An arginine on a loop between a helix and a strand marked this site, with three of the starting antibody's aromatic side chains gathered around it. The target was pyridinium-3,5-biscarboxylic acid mononucleotide sulfurtransferase from Clostridia, possibly just one domain of it, and the binder was an antibody Fv. Every structure and binding change described here was computed, not observed in an experiment.

Target sequence: MVEKAEQFLMDLGFRQLRVRHHDEIARIEVAPEDRAKFFDLELMDKVGKEFKSIGFKYVTLDIIGYRTGSMNEVLSEKEKTI

Starting design: VH: QVQLVQSGAEVKKPGASVKVSCKASGYTFTTGQMNWMRQAPGQGLEWMGWIVRLLGKPTYADKFQGRVTFTLDTSISTAYMELSRLRSDDTAVYYCARFGFTSSGEYNSYWGQGTLVTVSS VL: DVVMTQSPLSLPVTLGQPASISCRSSQSVLGFNEKNFLHWYLQKPGQSPQLLIYLASNRASGVPDRFSGSGSGTDFTLKISRVEAEDVGVYYCMQFLHRPPTFGQGTKLEIK

Computed backbone of the complex, before any changes:
């Protein structure tokens, strides 16, 4: 699923990219400068349709974009206190 | 079996424009892109830009921004590159190329035969 | 622009012997998804370029297994285990991560 999703985004012209798989959710990470490309409703609809056909139930864009240490952020969330 | 067939060689004077066509067969234009490259005589390859069929929006290399236009005519499966205000250093073989992933996840690259454009005064 | 530097620029090889071509990029071509956006092309005399290796190490369809690619980040190598007559031509590496995509100067392989 992730591989096909990333290949689709590469074919659209995205290069610095990553797709994360969280259960039924795809979380799209792109270079911060590429986030603005998703402000095109036609692009949003095409990406959403393709990702759903691949098997994701929910398709999301990480509004911060890709950053070093994304795995560390997951660990920090697990360490949150009450 | 994707085939890309380009228009024939052209000779132009400085200041003129040229429009090169690239007809695709065996290629549905569903998710692919069309790239344009050039190769000056005896030199290496240079990327000029691309058009992504799914979105219909071209991207131009900065060097060519303002002088080049990419278009598609999906009814005849043909891509076009038009380069204006030609200079002698625009003399090159111009290539169209389709890059993309197959449904099996393999990456493919198909190139047209090239179009020689000669710019001489 | 990312500069792609190939070595050697001229490569005479005896038939049946191995050949190796180096490609170095001025910036890393390793993407966020941990793939190296580095391709190898062969341009045979009088022909258009043809893809040999994509994403540093994957052979394109129809490419003989005597061709292999390796490397990561900034340093890449194309190897031919046993050179055949049809391998004559100019080999280009290309990065496709940074805009604009850029090619190496080319390595001319000849049979000596």

The prefixes H: and L: mark the binder's heavy and light chains, each numbered sequentially, and unprefixed residues belong to the target. At each step, a script made two substitutions in the working design, the best one so far.

The first step combined H:Leu55Asp and L:Lys35Arg. The leucine, in CDR-H2, lay against Leu12 and Leu43, while the CDR-L1 lysine formed a salt bridge with Glu3. The predicted effect was negative. No reliable pose emerged, but a carboxylate would plausibly be a poor partner for two leucines.

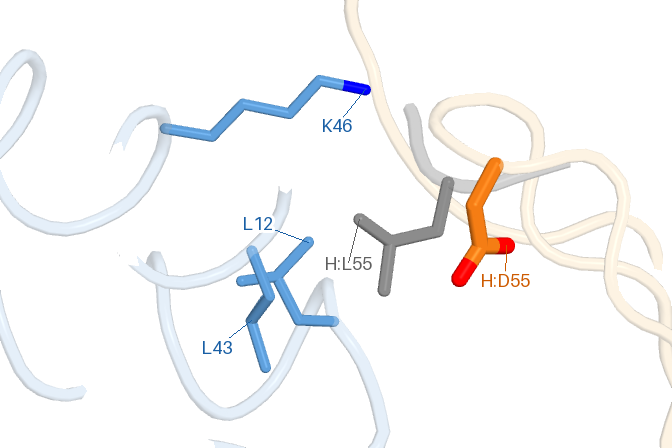
H:Leu55Asp overlaid on the earlier pose, with the old side chain gray, the new one orange and the target's Leu12, Leu43 and Lys46 blue. The close-ups each come from a single predicted structure, whose polar contacts are dashed; a bond that most other predictions lack is treated as absent in the text.

H:Leu55Trp replaced the same leucine, alongside L:Phe96Tyr in CDR-L3, where the phenylalanine rested on Arg15. The predicted effect was neutral, so the starting design stayed. The tyrosine kept its Arg15 contact. The tryptophan hydrogen-bonded to the Leu12 backbone and reached Gly13, Phe14 and Lys37, but left Leu43. Two salt bridges appeared elsewhere while H:Val52 lost Leu12, so gains and losses may have cancelled.

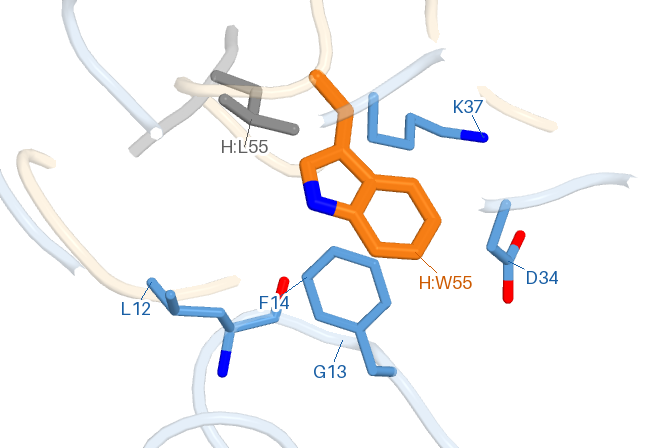
H:Leu55Trp near Leu12, Gly13, Phe14 and Lys37, with the old binder overlaid on the new pose.

Next came L:Glu34Gly and L:Arg99Ile. The glutamate only grazed Arg18, and the CDR-L3 arginine sat near the similarly charged Lys37. With a positive predicted effect, this became the working design. The glycine still grazed Arg18, the isoleucine made no lasting contact, and H:Leu54 gained Leu43. Relief of charge repulsion is a likely explanation, although neither substitution was tested alone.

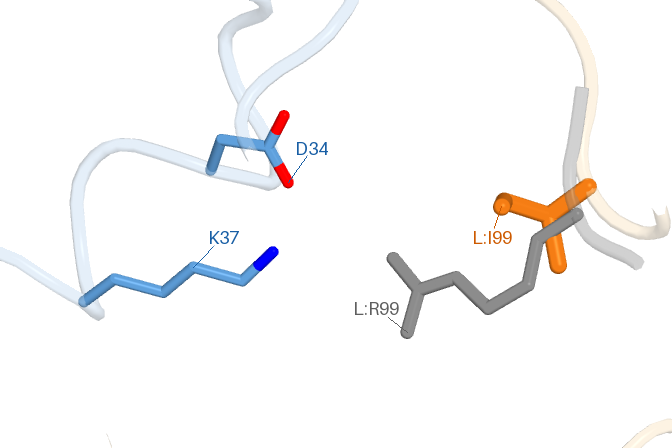
L:Arg99Ile with Asp34 and Lys37.

H:Asn108Tyr changed a CDR-H3 residue with no stable contact, and L:Gly31Thr one that brushed Gln16. Together they had a negative predicted effect. The tyrosine hydrogen-bonded to Asp11 and the threonine skimmed Arg15 and Gln16, but H:Phe101 lost its backbone bond to Asp11, H:Trp50 left Arg15 and H:Leu54 left Leu43. One new bond apparently could not repay that disruption.

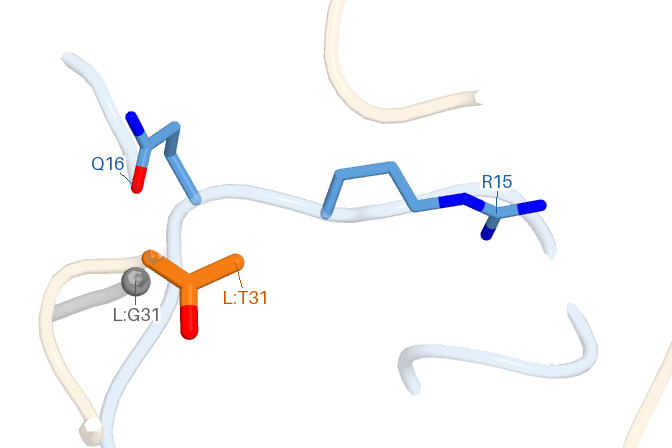
L:Gly31Thr beside Arg15 and Gln16.

The following step paired H:Gly32Ala, at the fringe of Asp11, with H:Phe101Val. This CDR-H3 phenylalanine lay across Gln7, Met10 and Asp11 on the helix. The predicted effect was negative. Valine reached only Gln7, and alanine had no steady partner. A short, branched side chain probably could not span the helical turn as the ring had.

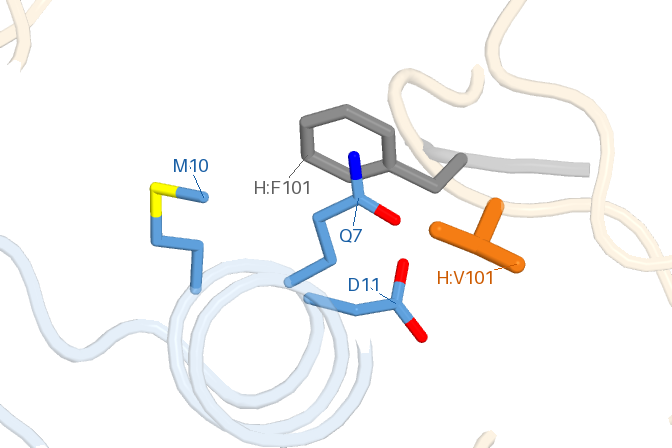
H:Phe101Val with Gln7, Met10 and Asp11.

L:Phe96Arg and L:Leu97Gln altered neighbours that both pressed against Arg15. The phenylalanine also bonded to it through the backbone, and the leucine touched Gln16. Here the predicted effect was strongly negative, and the binder could not be placed with confidence. Swapping the nonpolar cover of Arg15 for an amide and another positive charge may have added repulsion to lost packing.

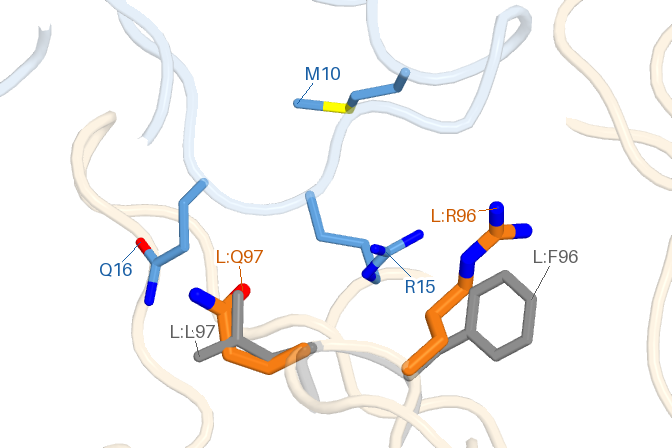
L:Phe96Arg and L:Leu97Gln with Met10, Arg15 and Gln16.

H:Phe101Glu revisited the ring on the helix, together with L:Asn33Arg. That CDR-L1 asparagine hydrogen-bonded to Glu6 and made backbone bonds with the strand residues Leu17 and Arg18. The pair's predicted effect was negative. In a shifted pose, the glutamate formed a salt bridge with Arg15, and the arginine formed one with Glu6 while sitting near the positive Arg18. The strand bonds and the ring's packing were gone, probably costing more than the bridges returned.

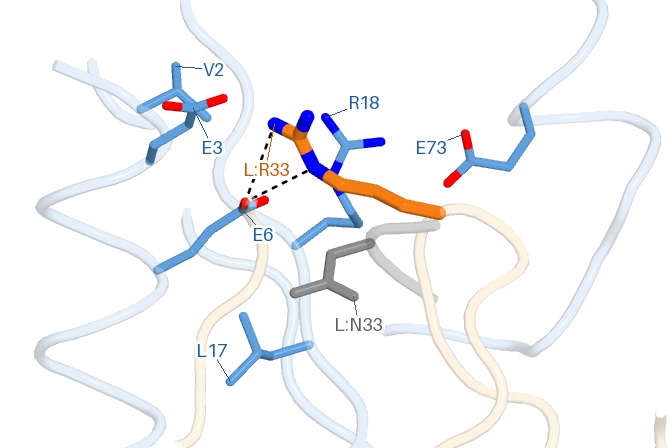
L:Asn33Arg among Glu3, Glu6, Leu17 and Arg18.

L:Asn33Gly then removed that asparagine's side chain, while L:Leu97Asn replaced the leucine on Arg15 and Gln16. The predicted effect was again negative, with no dependable pose to inspect. Glycine may have loosened the loop that met the strand, and asparagine offered less nonpolar surface than leucine.

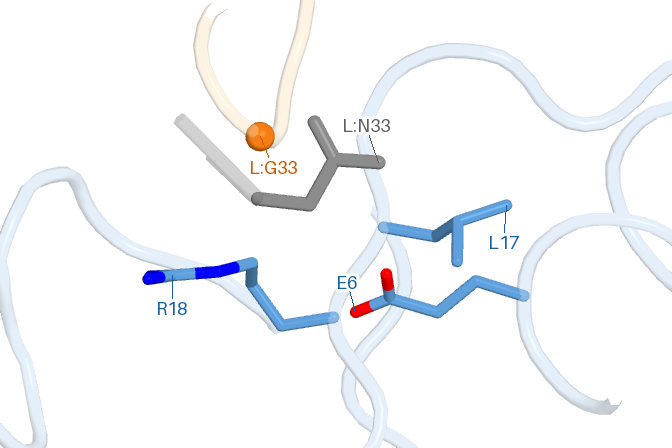
L:Asn33Gly with Glu6, Leu17 and Arg18.

Back in CDR-H3, H:Gly100His changed a residue in marginal contact with Asp11, and H:Phe101Gln changed the ring spanning Gln7, Met10 and Asp11. This gave a negative predicted effect. Histidine stayed marginal, glutamine held only Gln7, and L:Phe37 and L:Leu97 came off Arg15. A flexible amide seemed a poor substitute for a broad aromatic face.

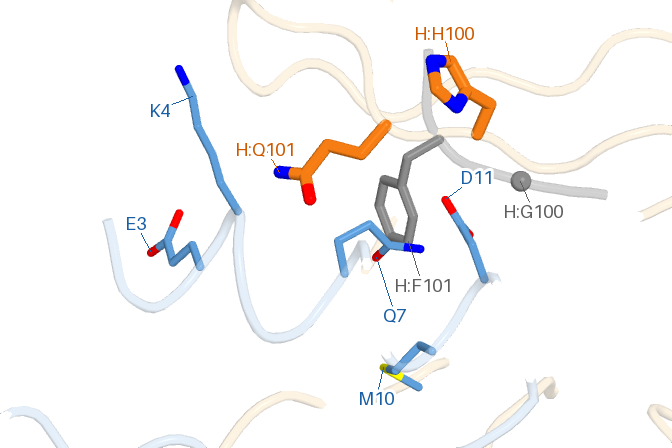
H:Gly100His and H:Phe101Gln near Gln7, Met10 and Asp11.

L:Gly31Leu and L:Phe32Asn followed in CDR-L1. The glycine brushed Gln16, whereas the phenylalanine nestled among Gln16, Leu17, Ala31 and Tyr66, with a backbone bond to Gln16. The predicted effect came out negative. Both new residues touched Tyr66 and the asparagine bonded to Arg18 and Arg67, but the ring's other contacts vanished, and H:Trp50 and L:Phe37 left Arg15. Polar bonds apparently did not replace that packing.

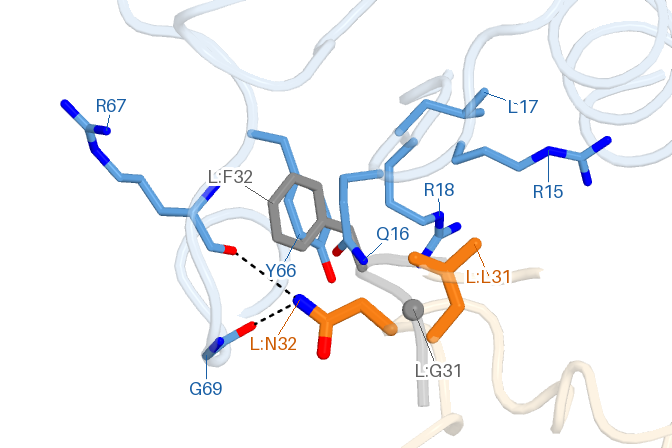
L:Gly31Leu and L:Phe32Asn with Gln16, Leu17, Arg18, Tyr66 and Arg67.

H:Gln33Leu replaced a CDR-H1 glutamine that hydrogen-bonded to the Met10 backbone, and L:Phe96Ile replaced a ring on Arg15. The predicted effect was positive, and both entered the working design. Leucine settled against Asp11 and Gly13, while isoleucine hardly reached Arg15. H:Leu54 traded Leu43 for Phe8, and H:Leu55 gained Glu42. The heavy chain may have seated better, despite the loss of two hydrogen bonds across the interface.

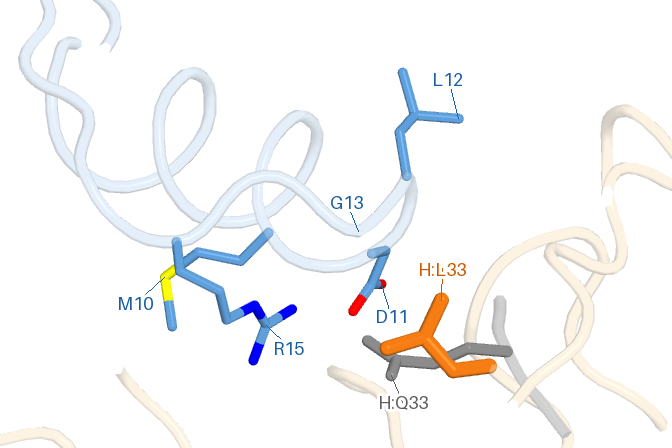
H:Gln33Leu with Met10, Asp11, Leu12 and Gly13.

L:Ile96Phe then restored the ring at the edge of Arg15, accompanied by H:Gly32Ser at the edge of Asp11. Their predicted effect was negative. The ring recovered its contacts and serine remained peripheral, but H:Val52 lost Leu12, and H:Leu54 exchanged Phe8 and Leu12 for Glu42. Either substitution could have disturbed CDR-H2, whose hydrophobic packing seemed worth more than the recovered contacts.

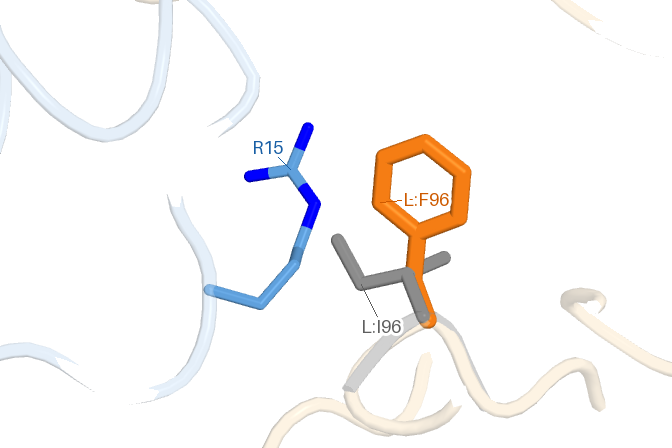
L:Ile96Phe beside Arg15.

The next step made H:Thr31Ser, where threonine now only skimmed Asp11, and H:Val52Asn, where valine leaned on Leu12. A negative predicted effect followed. Serine had no lasting contact, asparagine hydrogen-bonded to the Leu12 backbone, and L:Ile96 gained a backbone bond to Arg15. Losing nonpolar contact with Leu12 may have outweighed both bonds.

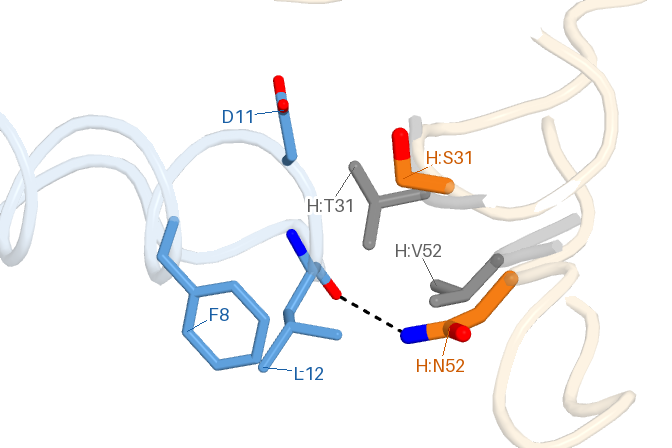
H:Thr31Ser and H:Val52Asn with Phe8, Asp11 and Leu12.

H:Arg53Leu changed a CDR-H2 residue without a steady target partner, while H:Phe101Trp enlarged the ring on Gln7, Met10 and Asp11. The predicted effect was positive, making this the working design. Leucine found no partner either, and tryptophan kept the same contacts, including the backbone bond to Asp11. The contacts therefore did not explain the gain, though the larger ring may have covered the helix more fully.

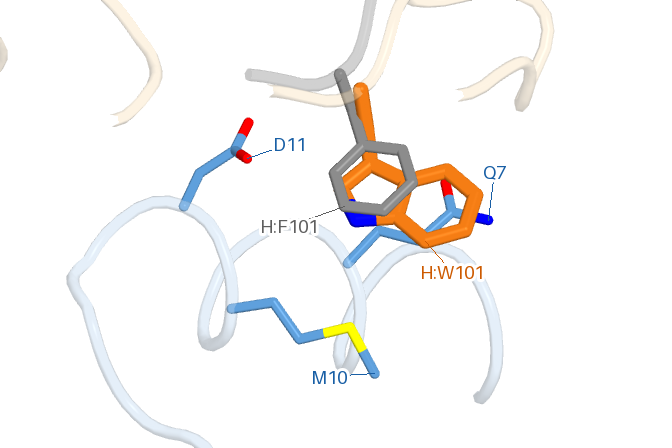
H:Phe101Trp with Gln7, Met10 and Asp11.

H:Leu54Ile and H:Leu55Phe reshaped two leucines, the first touching Phe8, Leu12 and Lys46, the second Leu12, Glu42, Leu43 and Lys46. For this pair the predicted effect was negative. Phenylalanine kept its predecessor's partners, but isoleucine held only Lys46. L:Ile99 gained Arg15, and H:Ser103 lost a backbone bond to Lys4. Isoleucine branches closer to the backbone, which may have kept it from the hydrophobic patch.

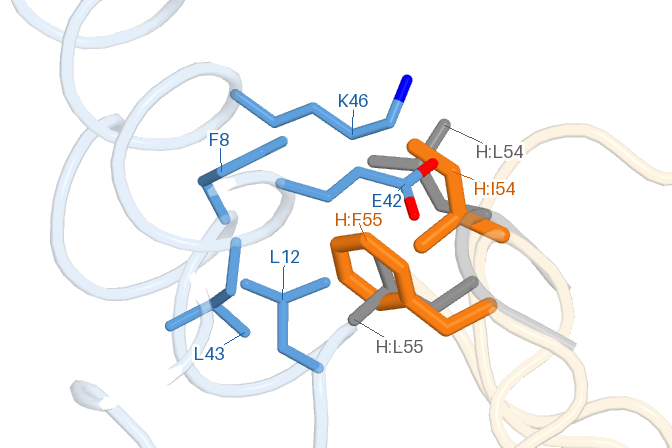
H:Leu54Ile and H:Leu55Phe with Phe8, Leu12, Glu42, Leu43 and Lys46.

H:Trp101Val replaced the ring on the helix, and H:Ser104Glu a residue with no stable contact. The predicted effect was strongly negative. Neither newcomer engaged the target, and the backbone bonds from H:Ser103 to Lys4 and from L:Asn33 to Leu17 disappeared. As before, valine was probably too small, though the added charge may have contributed.

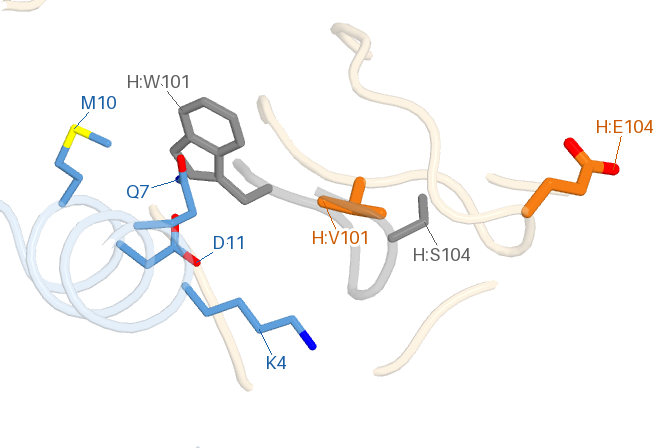
H:Trp101Val and H:Ser104Glu with Lys4, Gln7, Met10 and Asp11.

The best design overall carried H:Gln33Leu, H:Arg53Leu, H:Phe101Trp, L:Glu34Gly, L:Phe96Ile and L:Arg99Ile. Relative to the start, their combined predicted effect was strongly positive, and the interface was modelled with confidence.

Final design: VH: QVQLVQSGAEVKKPGASVKVSCKASGYTFTTGLMNWMRQAPGQGLEWMGWIVLLLGKPTYADKFQGRVTFTLDTSISTAYMELSRLRSDDTAVYYCARFGWTSSGEYNSYWGQGTLVTVSS VL: DVVMTQSPLSLPVTLGQPASISCRSSQSVLGFNGKNFLHWYLQKPGQSPQLLIYLASNRASGVPDRFSGSGSGTDFTLKISRVEAEDVGVYYCMQILHIPPTFGQGTKLEIK

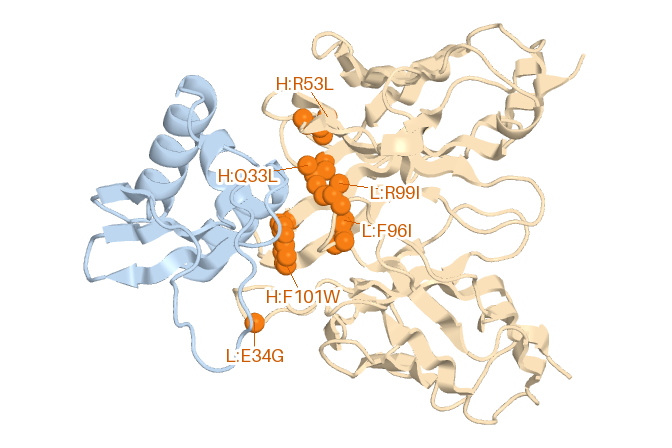
The final complex, with the target pale blue, the binder pale orange and the substituted side chains as orange spheres.

Because substitutions came in pairs, preferences at single positions remain inferences. Along the helix, the predictions favored a large aromatic such as H:Trp101 over Gln7, Met10 and Asp11, with H:Leu33 against Asp11 and Gly13. Around Phe8, Leu12 and Leu43, they favored the nonpolar shapes of H:Val52, H:Leu54 and H:Leu55. At the strand, they preferred the ring of L:Phe32 and the hydrogen bonds of L:Asn33. Arg15 stayed covered by H:Trp50, L:Phe37 and L:Leu97, with the smaller L:Ile96 alongside. The predictions argued against placing positive charge near Lys37, Arg15 or Arg18, shrinking the ring on the helix, and trading close hydrophobic packing for extra polar bonds.